Client: The target is a YbjN domain-containing protein: MSAVEVLRAYLVDNEIEHEEIGETSFSLTLPGEKKLQTPVRLDVGSHALGVHAFVCRNPDENHARVYRWLLERNLRMYAVSFAVDRTGDIYLEARLPLSAVEPDELDRILGSVLANADESFNAILELGFASSIRKEWEWRISRGESTRNLEAFRGWLEA

The starting minibinder is: DEAIDEVYLLLEKLFKGVKDEDEKDKIMEKIIKKVKKVKNPEELVYKLQDYFFGFPGPGPGSSFSLTKEELKEKRKEYKKYFKKLIEEVKEQ

The two are predicted to dock like this:
Amino acid sequence: MSAVEVLRAYLVDNEIEHEEIGETSFSLTLPGEKKLQTPVRLDVGSHALGVHAFVCRNPDENHARVYRWLLERNLRMYAVSFAVDRTGDIYLEARLPLSAVEPDELDRILGSVLANADESFNAILELGFASSIRKEWEWRISRGESTRNLEAFRGWLEA
Amino acid sequence: DEAIDEVYLLLEKLFKGVKDEDEKDKIMEKIIKKVKKVKNPEELVYKLQDYFFGFPGPGPGSSFSLTKEELKEKRKEYKKYFKKLIEEVKEQ
Repeated sequence: MSAVEVLRAYLVDNEIEHEEIGETSFSLTLPGEKKLQTPVRLDVGSHALGVHAFVCRNPDENHARVYRWLLERNLRMYAVSFAVDRTGDIYLEARLPLSAVEPDELDRILGSVLANADESFNAILELGFASSIRKEWEWRISRGESTRNLEAFRGWLEA
Repeated sequence: DEAIDEVYLLLEKLFKGVKDEDEKDKIMEKIIKKVKKVKNPEELVYKLQDYFFGFPGPGPGSSFSLTKEELKEKRKEYKKYFKKLIEEVKEQ
């Protein structure tokens, strides 16, 4: 089976909602607990499967601290790395040789993407979006709206 | 860079509960015009999808971190408008 056929079968067999883009690419969204949705693009090239997962947009502030945090985290993740694209957006990236494209490795790579995106999200937000978190907190309180989505930051916001 | 910020803010206004259907249509017309003028309109639309589908968090002009309930409501709305943007871009 081609790598595209292996990937398609894996996504169908595991009931992972996805869209096909052209003949060799897939778009899907992984659900998390802290980062509720992680968009992922999978590109089957001539030599490798590219995995591109969106973590967050270009941070508002503390870029040096954010980038250092990402680089240090890269030392400990299975098969994926944080990267910053030309617009400053943060992604998790992986490349998998086509010979390694098979259900168990796909499961490990996508599991690593989901776990690392979800586990890193609040830390990245606290470093790179602190001002915006506080503005949103104050806005929701002023309108009497739920702040449940900001609960992870309550200690910092109320300190 | 500026184009993505400008279109992002217009999309956020569109999603923020504008109730007047004529105003929604005017905002959407503005969005379509701005998207079509950039160097790579398809790339811009996909990047904006990343922002609305992937970035539930604080930020100037952004949709904030969504509860699961809020996500259900906004996902349907986001898909509708992004499908239209993709169709408009591909007609070139």

Consultant: All structures and binding outcomes here are computational predictions, not measurements.

Client: The first candidate changes the binder with E43Q and K47G in helix 3, plus K79Q in helix 4. How does it fare?

Consultant: It is expected to reduce affinity greatly. The original residues form salt bridges to the target: E43 with R86, K47 with D85 and D89, and K79 with E17. With all three charges gone, no reliable binding mode emerges. Glycine may also weaken the helix, but no single change can be blamed.

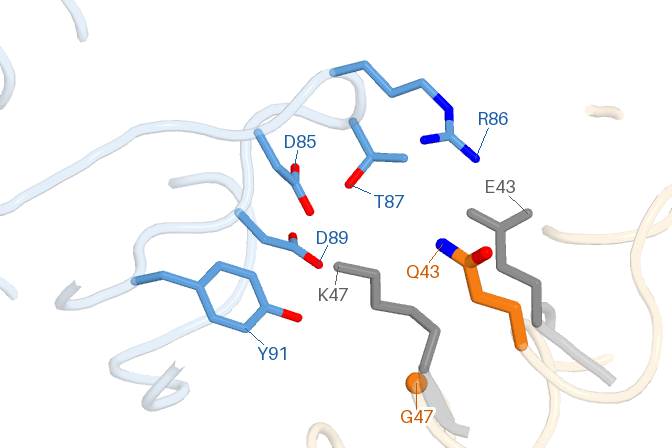
K47G and E43Q near target D85, R86 and D89, with old side chains gray, new ones orange and target residues blue. The close-ups each come from a single predicted structure, whose polar contacts are dashed; the text goes by what most predictions agree on, which may be fewer bonds.

Client: What about P58M, in the loop after helix 3?

Consultant: It underperforms badly in silico. Proline rests against target S132, whereas the methionine variant cannot be placed with confidence. The rigid ring may help shape the loop.

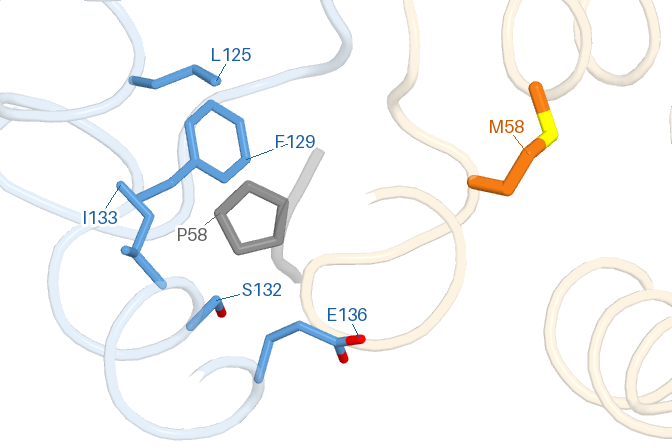
P58M beside target F129, S132 and I133.

Client: And S65Q, further along that loop?

Consultant: That is predicted to be strongly deleterious. Serine's backbone hydrogen-bonds to target N149, and with glutamine the docking becomes uncertain. Glutamine has the same backbone groups, so that contact alone does not explain the result.

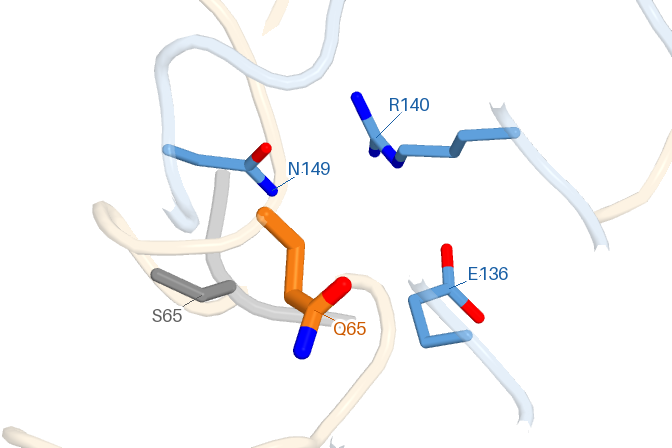
S65Q near target E136, R140 and N149.

Client: How does the loop change G57T do?

Consultant: It is expected to enhance affinity and becomes the incumbent. Glycine has no consistent partner, while threonine, which adds a hydroxyl, hydrogen-bonds to target R57. Binder S65 also gains a bond to target R140. These gains apparently outweigh lost hydrogen bonds to target Y91 and Q37 and lost packing against target F121.

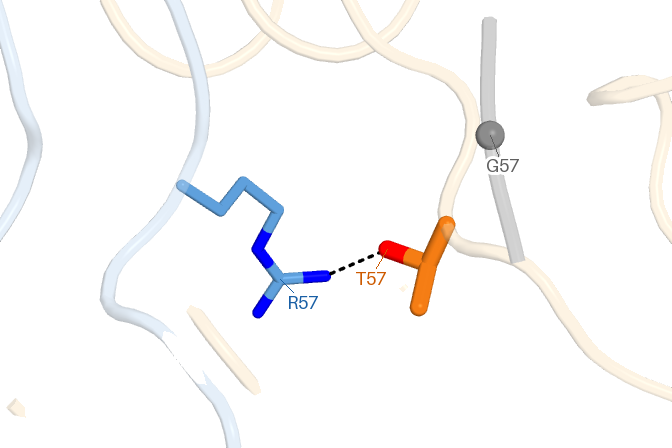
G57T beside target R57.

Client: With T57 carried forward, what does P60N do in the loop?

Consultant: Predicted affinity falls sharply. Proline lies against target W139, and asparagine leaves no dependable complex. A flexible, polar residue probably replaces neither the ring's fit against tryptophan nor its restraint on the backbone.

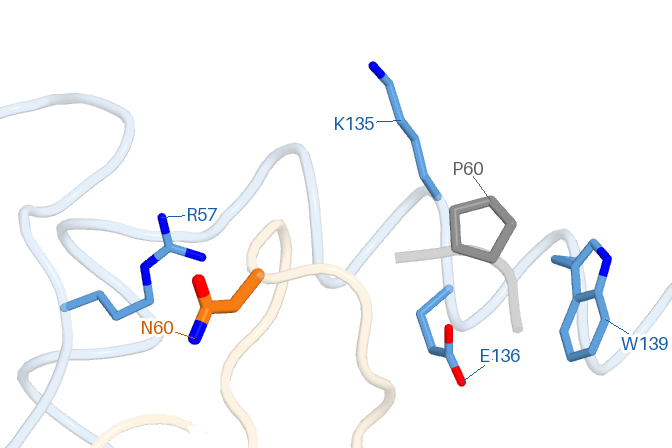
P60N near target K135, E136 and W139.

Client: What about Y46M in helix 3?

Consultant: It is predicted to be neutral, so tyrosine stays. The ring contacts target I21, while methionine only grazes target R41. That packing seems either modest in value or offset by something the contacts do not show.

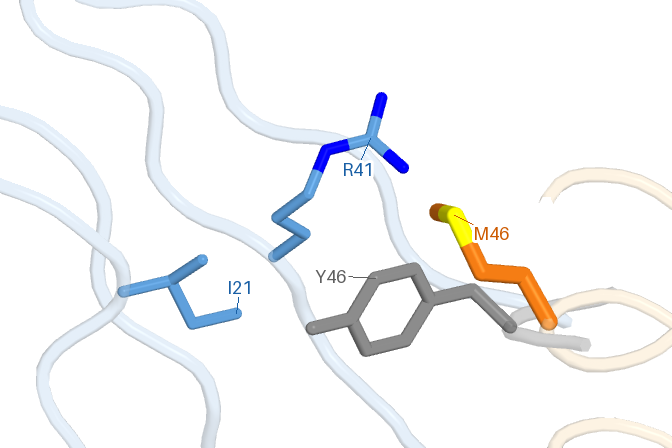
Y46M with target I21 and R41.

Client: And G61F in the loop?

Consultant: This candidate falls far below the incumbent in silico. Glycine just brushes target E136 and W139, and phenylalanine yields no convincing arrangement. The loop may lack room for a ring, or need glycine's unusual backbone angles.

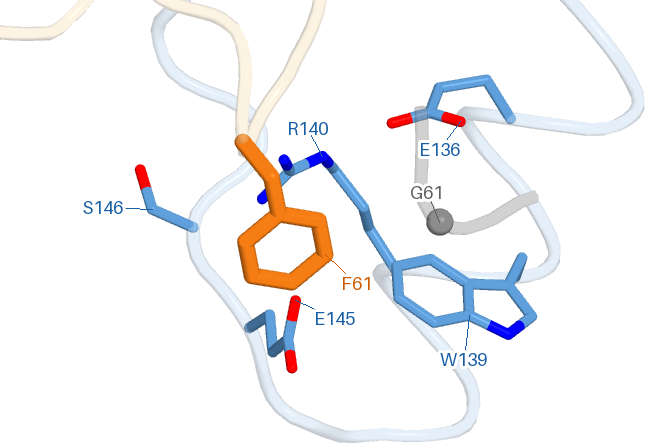
G61F near target E136, W139 and R140.

Client: What happens with Y8E in helix 1?

Consultant: It is expected to reduce affinity severely. Tyrosine scarcely reaches target R57, yet glutamate leaves the binder's placement unresolved. So faint a contact explains little; perhaps tyrosine supports the binder's own fold.

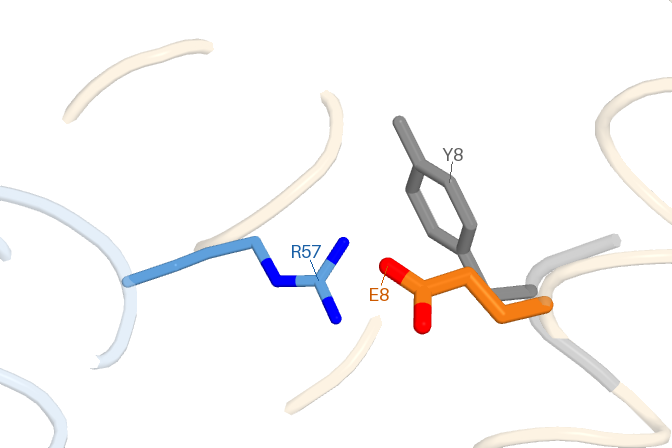
Y8E near target R57.

Client: Suppose Y8L is combined with the loop changes P58M and G59F?

Consultant: The combination is predicted to be highly deleterious, with no trustworthy docking. In the incumbent, binder Y8 skims target R57, P58 nestles against target F129, S132 and I133, and G59's backbone bonds to target E136. P58M already fares poorly alone and may suffice to explain this, so the other changes cannot be judged separately.

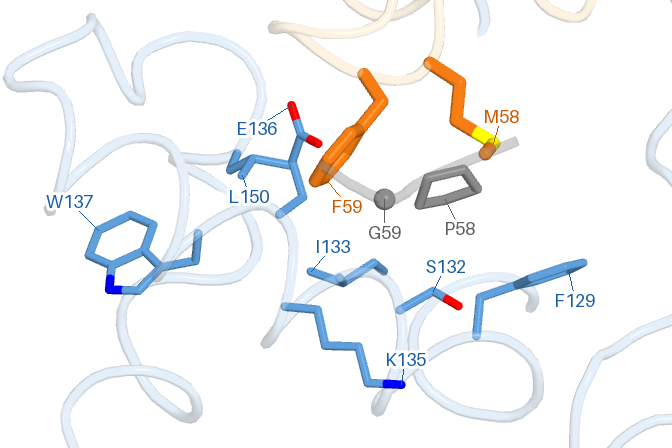
P58M and G59F near target F129, S132, I133 and E136.

Client: How about Q49S in helix 3?

Consultant: It underperforms by a wide margin in silico. Glutamine makes only glancing contact with target S27, and the serine variant has no well-defined binding mode. The contacts do not account for this, though serine's weaker helix preference might contribute.

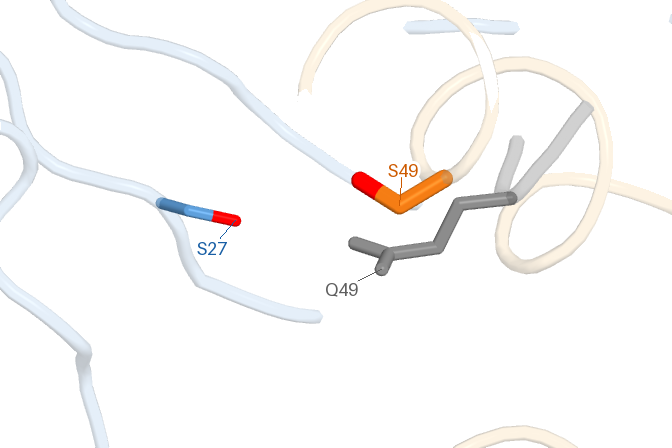
Q49S beside target S27.

Client: And P56Q in the loop?

Consultant: It is predicted to be beneficial and joins T57 in the incumbent. Proline has no steady target contact at this stage. Glutamine hydrogen-bonds to the backbone of target K34 and L36 and packs against L36 and F121, plausibly because its amide reaches groups that proline cannot. Binder Q49 and D50 also gain hydrogen bonds to target S27 and Y91, respectively, although some packing elsewhere is lost.

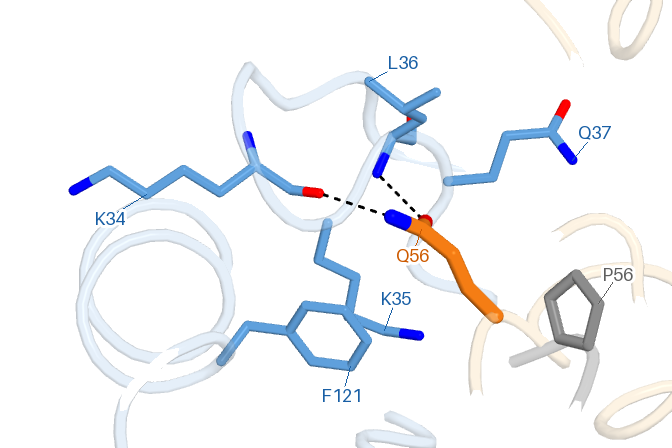
P56Q with target K34, L36 and F121.

Client: What does E43D do in helix 3?

Consultant: A large loss of affinity is expected. Glutamate now only grazes target R86, yet with aspartate the complex is no longer confidently modelled. The charge is unchanged, so shorter reach or poorer helix formation may be responsible.

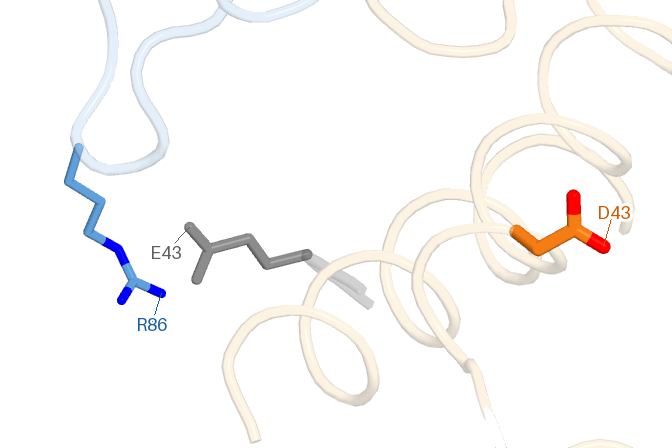
E43D near target R86.

Client: And D50N, in the same helix?

Consultant: It is predicted to be strongly deleterious. Aspartate packs against target F54 and Y91 and hydrogen-bonds to Y91, while asparagine keeps only the F54 contact. A carboxylate is probably the better acceptor for that tyrosine's hydroxyl. Bonds to target S27 and Q37 also disappear, despite a new salt bridge from binder E43 to target R41.

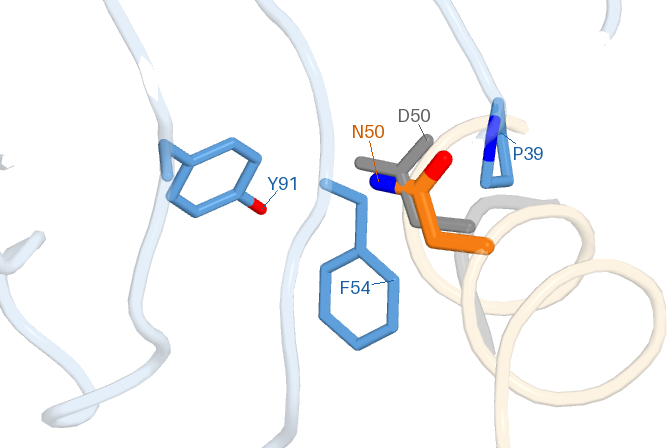
D50N with target P39, F54 and Y91.

Client: How does P58V fare in the loop?

Consultant: It is expected to reduce affinity. Valine touches target S132 and I133 but loses proline's packing against target F129 and its backbone bond to target R57. Binder Q56 also loses its bonds to the target backbone. As with methionine, this suggests that proline organizes the loop in a way hydrophobicity alone cannot.

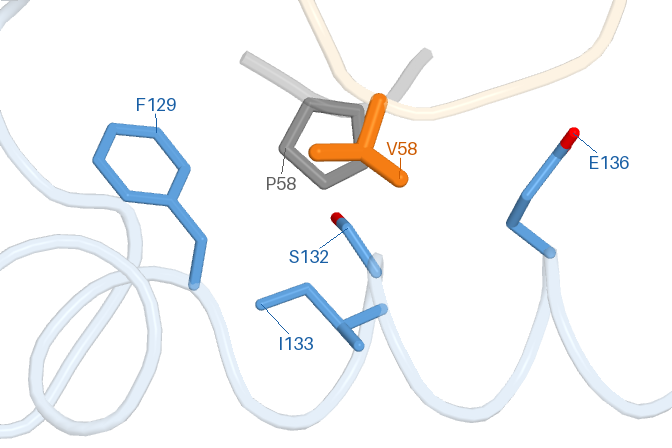
P58V beside target F129, S132 and I133.

Client: What about Y46F and Q49L in helix 3, together with F55N in the loop?

Consultant: This candidate outperforms the incumbent in silico, and all three changes are kept. F46 retains tyrosine's contacts with target I21 and R41 and adds S25, F26 and S27. L49 trades a hydrogen bond to target S27 for light contact with I21, S27 and P39. N55 merely brushes target F54 and R57, where phenylalanine packs against R57.

Elsewhere, binder E43 gains a salt bridge to target R41, while binder F53 loses its contacts with target Q37 and P39. Broader packing by the less polar F46 is a plausible reason for the gain, but no candidate isolates it.

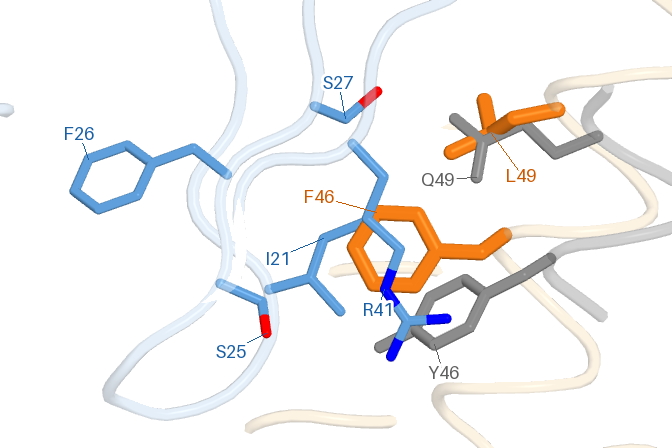
Y46F and Q49L with target I21, S25, F26, S27 and R41.

Client: Which design is best overall?

Consultant: That one, carrying Y46F, Q49L, F55N, P56Q and G57T. Its interface is confidently modelled, and it far outperforms the starting design in silico.

Its sequence is: DEAIDEVYLLLEKLFKGVKDEDEKDKIMEKIIKKVKKVKNPEELVFKLLDYFFGNQTPGPGSSFSLTKEELKEKRKEYKKYFKKLIEEVKEQ

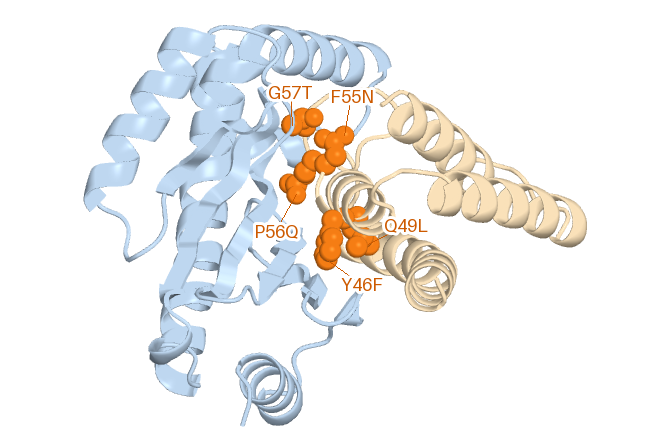
The final complex, with the target pale blue, the binder pale orange and side chains that differ from the start as orange spheres.

Client: So what does this target want from a binder?

Consultant: In helix 3, the predictions favor phenylalanine at 46 against the target's strands, at least alongside L49 and N55. They also favor aspartate at 50 for target Y91 and glutamate at 43 near target R41. The best design retains binder K47 paired with target D85 and D89, and binder Y51 against target F54.

In the loop, they favor hydrogen-bonding side chains at 56 and 57: glutamine for the backbone of target K34 and L36, and threonine for target R57. Proline is preferred at 58 and 60. Binder F64 and L71 supply hydrophobic packing, while K68, K79 and K83 pair with target E33, E17 and E19, though none of these is tested alone.

The predictions argue against replacing those two prolines, putting bulky residues at 61 or 65, shortening 43, placing serine at 49 or glutamate at 8, neutralizing 50, or stripping the charges from 43, 47 and 79 together.